# Reading a helical binder against an ABM domain protein

The target is an ABM domain-containing protein, and the chain modelled here may be only one domain of it. ABM domains take their name from the antibiotic biosynthesis monooxygenases, a family of small proteins built from helices and a beta sheet.

Target sequence: MAVVMTFVWPEITPELYDTARKRVRWEDESPDGCVLHAAWFTADGLNVLDIWESEEHFARFIAGRIEPVLKGELGVKSDPQPEFFPLHRRFVAPGVSGAA

The site combines a helical surface, a loop and the start of a strand. The target's helices supply Glu55, Glu56, Phe58, Ala59, Arg60, Ile62, Ala63, Glu67 and Lys71. Its loop adds Asp79, Pro80, Gln81 and Pro82, and the strand adds Glu83 and Phe84. Much of the rim is acidic, with Arg60 and Lys71 as positive exceptions, while the middle is greasy.

The binder is an 83-residue minibinder made of helices.

Starting design: MYAAVRRYLRRLPSGEEREIFARAYERLRERVREYGPDVPKRELVEYLAKDVEELGGEPDEEQLRVLVYLAWFEITRAIRRAR

The predicted pose of the binder on its target:
């Protein structure tokens, strides 16, 4: 049912991520099926941990909203290679706000 | 992708449409495997649209793009695990 998704995306820098976030507006217009998003950077590039209601919901988001911005407007050439795992249990501490 | 693609296709309005897109999807998997992960997804969308039309279906760009990403996720994941 719900899935945990991870990927590492070497091409995406903090600046590209922030520009994409502002243009795609996924915090203001959350994608259907998105449950949780966390992003951080290492020497290997952008690292993402998401929870989605399904792999399909992520595919819809990336095809419909991410790709036009990243590839069409910002010149990104590669794609993320996600791994998907069944969600076993999700807990979010009470009082945690959304975007931070 | 087995489960994710089957789940997506179940949302289509008719059994005939599901069969058309299922057959087109199998052809798409072969193209991704043959051309590799670097093939532009726009080209895959164009191939998929032609296959759907040849089978008697009506291509819808949003549906086609989703299927292309699902095929790409499936095939690139298989390649990574085989290493």
């Amino acid at each position: 049912m719900a899935v945990v998704m991870t990927f590492v995306w070497p091409e995406i820098t903090p600046e590209l991520y922030d520009t994409a976030r502002k243009r795609v507006r996924w915090e203001d217009e959350s994608p259907d099926g998105c449950v949780l998003h966390a992003a951080w950077f290492t020497a290997d590039g952008l690292n993402v941990l998401d929870i989605w209601e399904s792999e399909e919901h992520f595919a819809r988001f990336i095809a419909g909203r991410i790709e036009p911005v990243l590839k069409g407007e910002l010149g990104v050439k590669s794609d993320p290679q996600p791994e998907f795992f069944p969600l076993h249990r999700r807990f979010v501490a009470p009082g945690v706000s959304g975007a931070a | 992708m087995y489960a994710a693609v089957r789940r997506y296709l179940r949302r289509l309005p008719s059994g005939e449409e599901r069969e058309i897109f299922a057959r087109a999807y199998e052809r798409l998997r072969e193209r991704v495997r043959e051309y590799g992960p670097d093939v532009p997804k726009r080209e895959l969308v164009e191939y998929l649209a032609k296959d759907v039309e040849e089978l008697g279906g009506e291509p819808d760009e949003e549906q086609l793009r989703v299927l292309v990403y699902l095929a790409w996720f499936e095939i690139t994941r298989a390649i990574r695990r085989a290493r």

Helix 4 did most of the work in this design. The binder's Tyr69, Leu70 and Phe73 covered the target's greasy middle, Trp72 lay against the Asp79 to Gln81 loop, and Arg65, Arg77 and Arg80 paired with target glutamates. Helix 1 contributed Arg11, paired with the target's Glu56, and helix 3 contributed Lys41, paired with Asp79.

Every structure here is a model and every verdict on binding a computed score; nothing was measured in the laboratory. Each mutant was built from the best design so far, and its mutations were kept only if the prediction improved.

## The acidic patch at Glu55 and Glu56

The first mutant changed the binder's Arg77 to Tyr. By the score it was level with the starting design, which stayed the best design so far. Arg77 had formed a salt bridge with the target's Glu55, whereas Tyr77 lay against Glu83. The binder's Arg7 picked up a salt bridge with Glu55, which may have made up for the lost charge pair.

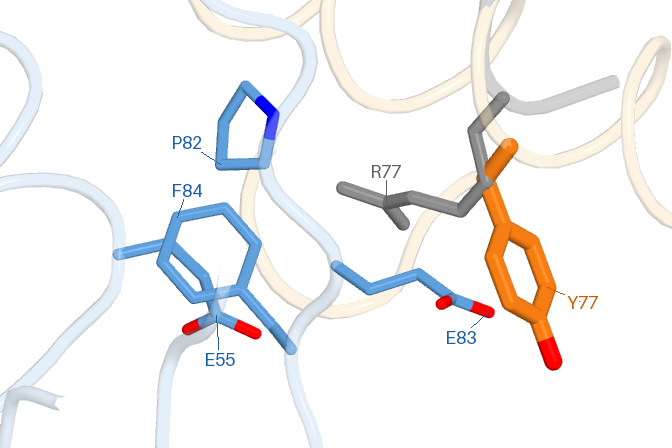
Arg77 to Tyr, with the old side chain in gray, the new one in orange and the target's Glu55, Pro82, Glu83 and Phe84 in blue. Here and below, any dashes link polar atoms that lie close in one sampled model; the description keeps to bonds found in a majority of the models.

The next mutant carried Arg11 to Tyr, on helix 1. The modelled interface neither improved nor deteriorated to any clear degree, and the mutation was not kept. Arg11 had paired with the target's Glu56 while sitting near the like-charged Arg60; Tyr11 made only slight contact with Arg60. Again Arg7 formed a salt bridge, this time with Glu56, so the acidic patch probably kept a positive partner.

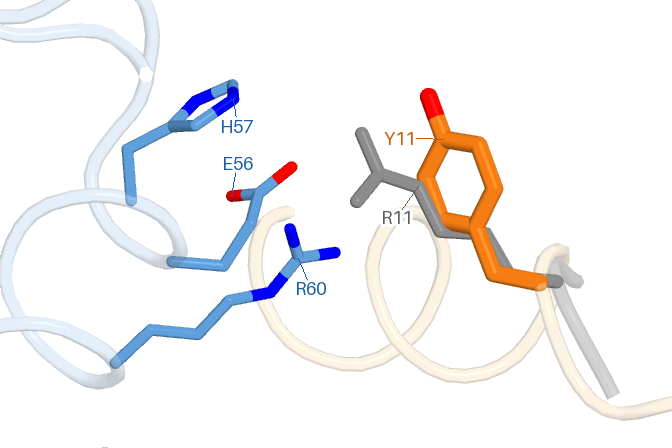
Arg11 to Tyr, shown with the target's Glu56, His57 and Arg60.

## The helix face from Ala59 to Glu67

Two helix 4 mutations came together next, Val66 to Leu and Tyr69 to Val. The pair tied with the best design so far and was set aside. Leu66 reached the target's Ala59 as well as Arg60, which Val66 had already touched. Val69 kept to Ala59, Ile62 and Ala63 but gave up Tyr69's contact and hydrogen bond with Glu67. Lys41 gained a salt bridge with Glu67, while Arg65 lost its own. These gains and losses may have cancelled out.

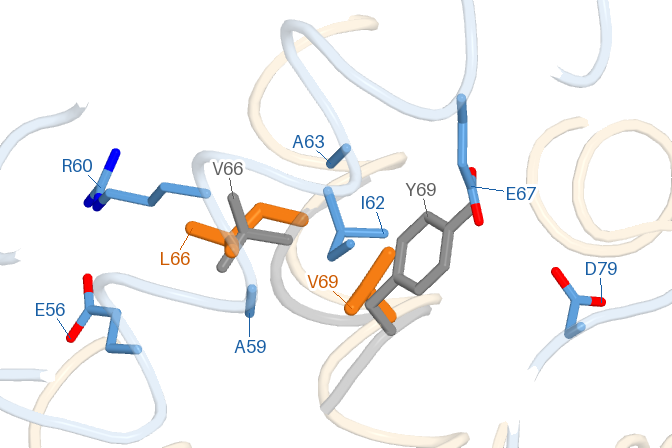
Val66 to Leu and Tyr69 to Val, shown with the target's Glu56, Ala59, Arg60, Ile62, Ala63, Glu67 and Asp79.

Another pair followed, Arg65 to Ser and Tyr69 to Glu. It too scored about even, and neither mutation was carried forward. Ser65 lost Arg65's salt bridge with the target's Glu67 and kept only a light touch on Ala63. Glu69 still lay against Ala59, Ile62 and Ala63 but brought a second negative charge close to Glu67. Lys41 gained a salt bridge with Glu67, which may have offset part of the cost.

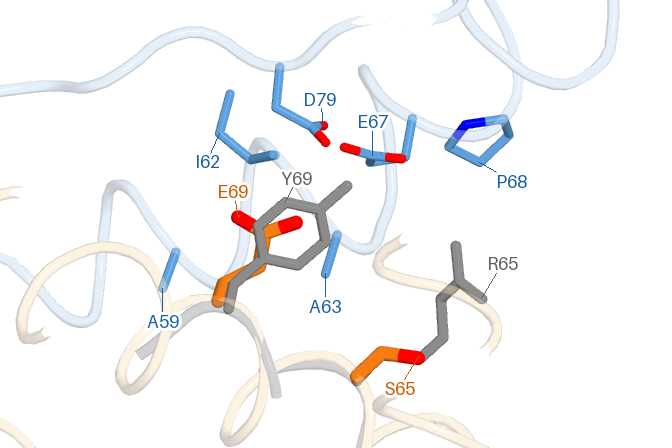
Arg65 to Ser and Tyr69 to Glu, shown with the target's Ala59, Ile62, Ala63, Glu67, Pro68 and Asp79.

Tyr69 to Lys was then tried alone. It came out far behind in the prediction, and Tyr69 stayed. The model gave no trustworthy placement for Lys69, so its contacts cannot be read. What was at stake was Tyr69's packing on the target's Ile62, Ala63 and Glu67. Charge alone does not explain the fall, since lysine should suit an acidic neighbour.

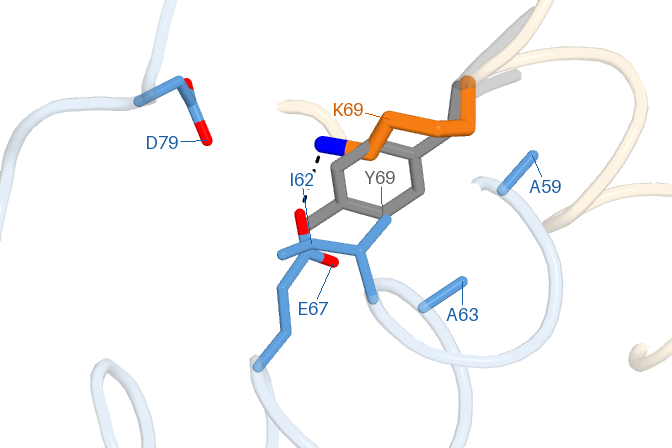
Tyr69 to Lys, shown with the target's Ala59, Ile62, Ala63, Glu67 and Asp79.

## The helix 3 edge and the Arg60 shoulder

The next mutant joined Tyr8 to Trp on helix 1 with Lys41 to Glu on helix 3. It ranked alongside the best design so far, so both positions reverted. Trp8 packed on the target's Glu56 just as Tyr8 had. Lys41 had paired with Asp79 near the like-charged Lys71; Glu41 reversed this, pairing with Lys71 but sitting near the acidic Glu67. One favourable charge pair had probably been traded for another.

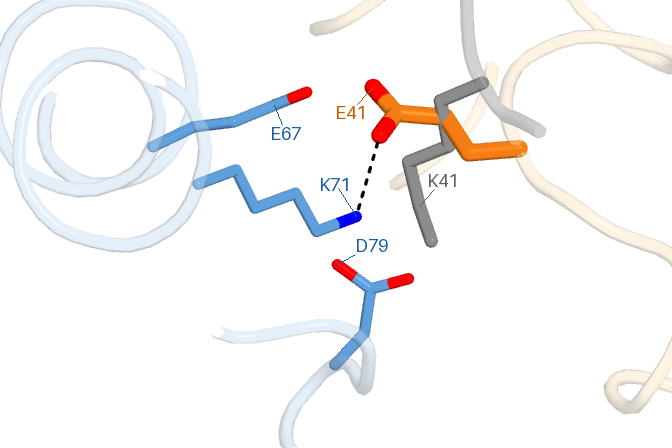
Lys41 to Glu, shown with the target's Glu67, Lys71 and Asp79.

Val32 to Ile and Val66 to Thr were then combined. This mutant was superior by the score, a plain gain, and both mutations were carried forward. Residue 32 had no steady contact with the target before or after. Thr66 touched the target's Ala59 as well as Arg60, while Tyr69 gained a hydrogen bond to Asp79. The small, partly polar threonine may suit this mixed surface, but the two mutations were not separated.

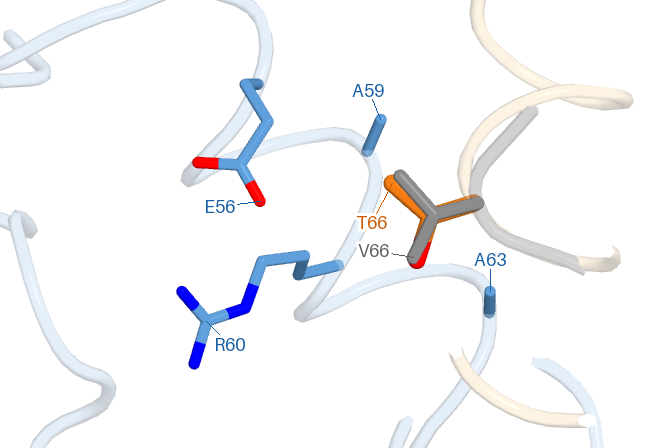
Val66 to Thr, shown with the target's Glu56, Ala59, Arg60 and Ala63.

From that new best came a mutant with Arg65 to Asp and Thr66 to Tyr. The modelled interface deteriorated severely, and neither mutation was kept. No reliable placement emerged for Asp65 or Tyr66. Arg65 had paired with the target's Glu67, so an aspartate there would put negative beside negative. That is a likely contributor, though the bulkier Tyr66 could be equally to blame.

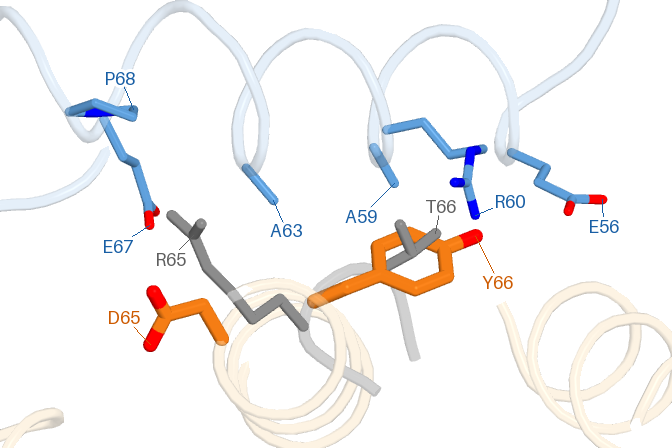
Arg65 to Asp and Thr66 to Tyr, shown with the target's Glu56, Ala59, Arg60, Ala63, Glu67 and Pro68.

Four mutations came next: Arg11 to Glu, Lys41 to Ile, Glu62 to Tyr and Arg65 to Ser. Together they were inferior by the score, and all were dropped. Glu11 paired with the target's Arg60 but sat near the like-charged Glu56. Ile41 lay against Asp79 and bonded to it through its own backbone, losing Lys41's salt bridge. Tyr62 packed on Arg60 and Gly64, while Ser65 barely met Ala63. The loss of positive charge facing target acids is a plausible cause, but no single mutation can be singled out.

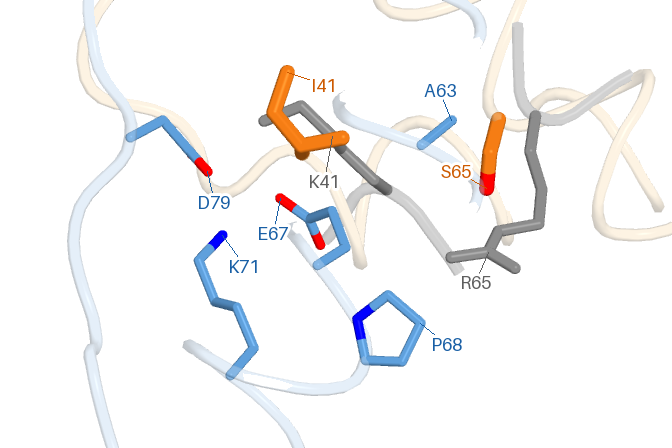
Lys41 to Ile and Arg65 to Ser, shown with the target's Ala63, Glu67, Pro68, Lys71 and Asp79.

## The greasy pocket at Phe58, Pro82 and Phe84

Here a single helix 4 mutation was made, Phe73 to Met. The modelled interface improved by a wide margin, and Met73 joined the best design so far. Phe73 had packed on the target's Phe58, Ala59 and Pro82; Met73 packed on Phe58, Pro82 and Phe84. Arg7 gained a salt bridge with Glu56, even as Arg65 lost its contacts with Ala63 and Glu67. A flexible, greasy side chain may fit among these rings better than another rigid ring.

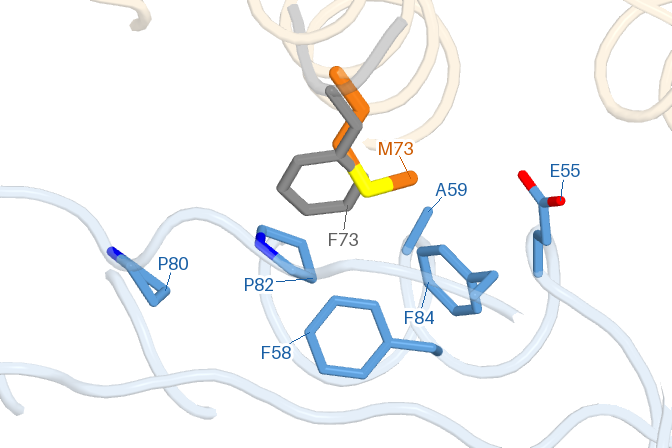
Phe73 to Met, shown with the target's Glu55, Phe58, Ala59, Pro80, Pro82 and Phe84.

## The charged rim and the Asp79 loop

The following mutant combined Arg7 to Val, Lys41 to Val, Glu62 to Tyr and Arg80 to Lys. It fell far behind the Met73 design in the prediction, and none of the four was kept. In that design Arg7 paired with the target's Glu56, Lys41 with Glu67 and Asp79, Glu62 with Arg60, and Arg80 with Glu83. The mutant's own contacts could not be read with confidence. Three of the four changes removed a charge that had a partner, which probably hurt, though their shares are unknown.

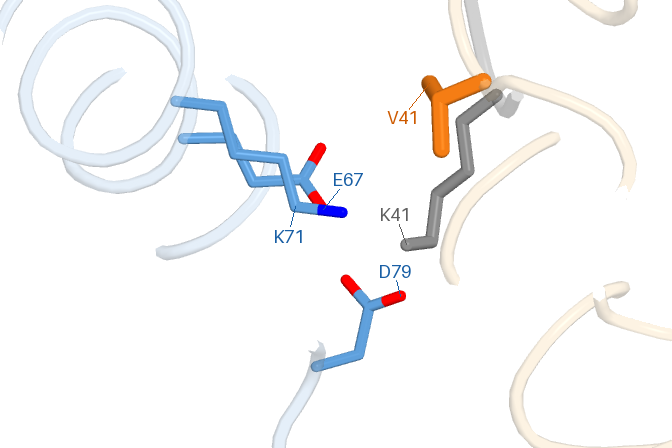
Lys41 to Val, with the variant laid onto the earlier design's pose, shown with the target's Glu67, Lys71 and Asp79.

Arg11 to Leu, Lys41 to Glu, Glu43 to Leu and Trp72 to His were tested together. The result was much inferior by the score, so the best design so far was unchanged. Arg11 had only grazed the target's Glu56 and Glu43 had touched nothing steadily. Lys41, however, had paired with Glu67 and Asp79, and Trp72 had packed on Asp79 and Gln81. With no dependable pose for the replacements, the likeliest reason is the acidic Glu41 facing target acids, but the smaller His72 may have mattered too.

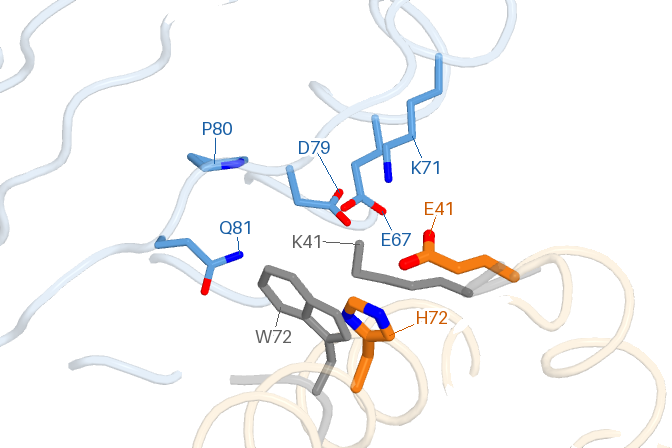
Lys41 to Glu and Trp72 to His, shown with the target's Glu67, Lys71, Asp79, Pro80 and Gln81.

Another group of four was Glu62 to Asp, Tyr69 to Arg, Arg77 to Trp and Arg81 to Phe. Its predicted interface was far weaker, and the mutations went no further. Three salt bridges to the target were at risk: Glu62 with Arg60, Arg77 with Glu55, and Arg81 with Glu83. Tyr69's packing on Ala59, Ile62, Ala63 and Glu67 was at risk as well. The modelled positions were too uncertain to show which loss counted most.

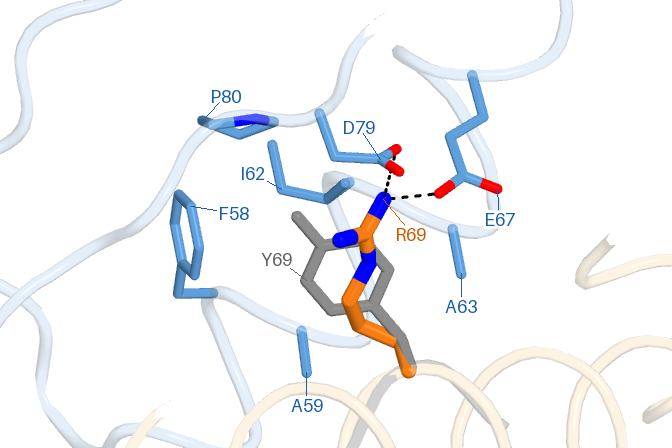
Tyr69 to Arg, shown with the target's Phe58, Ala59, Ile62, Ala63, Glu67, Asp79 and Pro80.

Next came Ala3 to Glu, Lys41 to Arg, Leu48 to Phe and Gln63 to His. This mutant came out ahead in the prediction by a plain margin, and all four mutations were kept. Only residue 41 met the target steadily, and Arg41 repeated Lys41's contacts, pairing with Glu67 and Asp79 while staying near the like-charged Lys71. The contacts therefore do not explain the gain, and no one mutation can claim it.

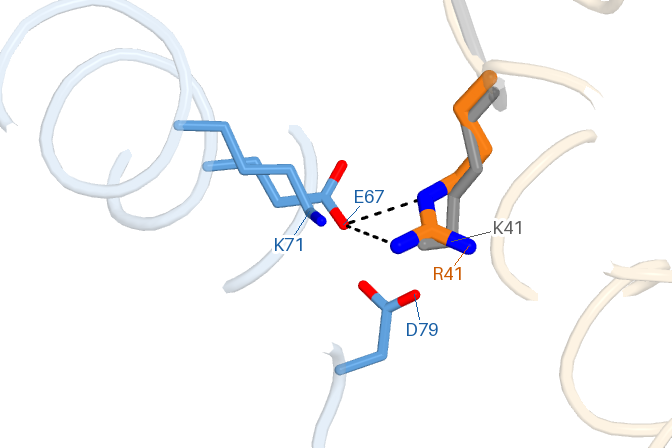
Lys41 to Arg, shown with the target's Glu67, Lys71 and Asp79.

## The outer side of helix 4 and its central contacts

Ala78 to Glu was made alone. The score barely distinguished it from the best design so far, and Ala78 was retained. Neither side chain had a steady contact with the target. The binder's Arg81 lost its salt bridge with Glu83, yet the prediction hardly moved, which suggests that this pair is not critical by itself.

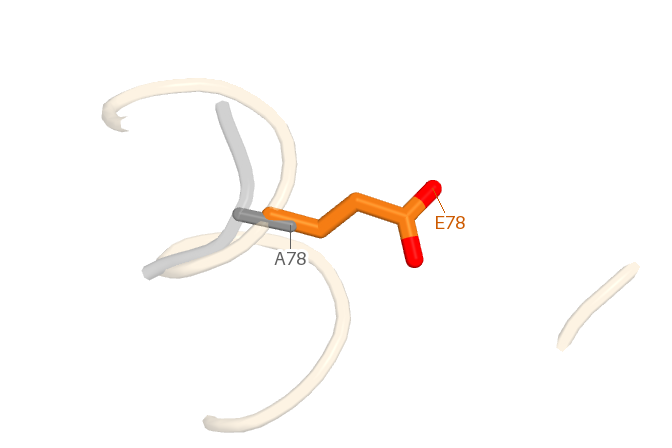
Ala78 to Glu, with no target residue close enough to be drawn.

A mutant with Tyr2 to His, Arg7 to Gly, Tyr69 to Leu and Thr76 to Ala followed. The modelled interface deteriorated greatly, and all four reverted. Tyr2 had packed on the target's Glu55 and hydrogen bonded to it; His2 hardly reached it. Gly7 gave up Arg7's salt bridge with Glu56, and Leu69 kept the greasy contacts but lost Glu67. Residue 76 only grazed Gln81 either way. Weaker contact with the acidic residues is the probable reason, shared among several changes.

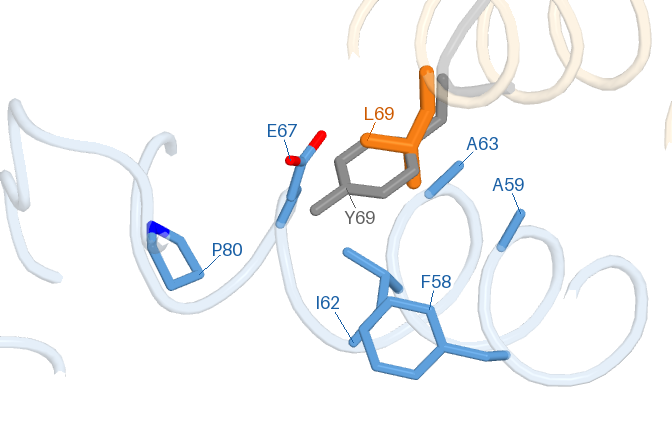
Tyr69 to Leu, shown with the target's Phe58, Ala59, Ile62, Ala63, Glu67 and Pro80.

Leu70 to Tyr was a single mutation in the middle of helix 4. By the score it was vastly inferior, and Leu70 stayed. Leu70 had packed on the target's Glu56 and Ala59, whereas Tyr70 had no placement worth interpreting. The larger, more polar side chain was probably a poor substitute at this close contact.

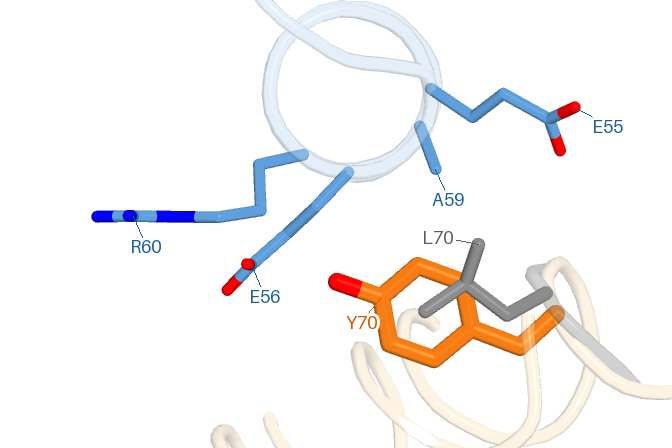
Leu70 to Tyr, shown with the target's Glu55, Glu56, Ala59 and Arg60.

Tyr69 to Trp was also made alone. It came out behind in the prediction, plainly though not drastically, and was rejected. Trp69 touched more of the target than Tyr69 had, adding Phe58, Asp79, Pro80 and Pro82, and hydrogen bonded to Glu67. Meanwhile Arg7 lost its salt bridge with Glu56, and Glu62 lost its own with Arg60. The bulkier ring may have gained its contacts at the expense of these charge pairs.

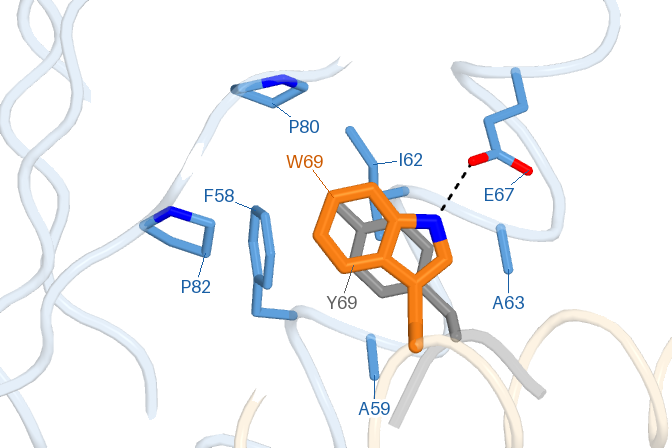
Tyr69 to Trp, shown with the target's Phe58, Ala59, Ile62, Ala63, Glu67, Pro80 and Pro82.

## The design that came out on top

The best design overall was therefore the one with Glu3, Ile32, Arg41, Phe48, His63, Thr66 and Met73. Its predicted interface was far better than the starting design's.

Best design: MYEAVRRYLRRLPSGEEREIFARAYERLRERIREYGPDVPRRELVEYFAKDVEELGGEPDEEHLRTLVYLAWMEITRAIRRAR

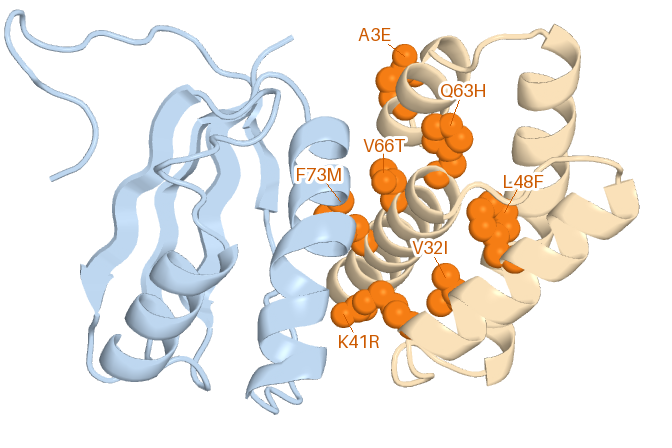
The whole complex, with the target in pale blue, the binder in pale orange and the side chains that differ from the start as orange spheres.

## What this target wants from a binder

The predictions favor a greasy core on helix 4. The clearest lesson is at residue 73, where methionine alone brought a large gain against the target's Phe58, Pro82 and Phe84. Residue 70 favors leucine, since tyrosine alone was very costly. Residue 69 favors tyrosine: lysine and tryptophan each lost ground alone, and arginine and leucine did so within groups. Valine and glutamate held level there, but each had a partner mutation.

At residue 66, beside the target's Ala59 and Arg60, threonine looks suitable, although it arrived with Val32 to Ile. Tyrosine is a doubtful choice there, having failed alongside Arg65 to Asp.

Around this core, the predictions favor positive side chains facing the target's acids. Arginine or lysine at residue 41 suits Glu67 and Asp79; glutamate held level once but failed in a larger group, as did valine and isoleucine. Arg7 and Arg80 pair with Glu56 and Glu83, and Glu62 answers Arg60, though these were only ever changed in groups. Some charges look replaceable: Arg11 and Arg77 each tolerated tyrosine. What seems best avoided is stripping several charged partners at once, or forcing a bulkier ring into the helix 4 core.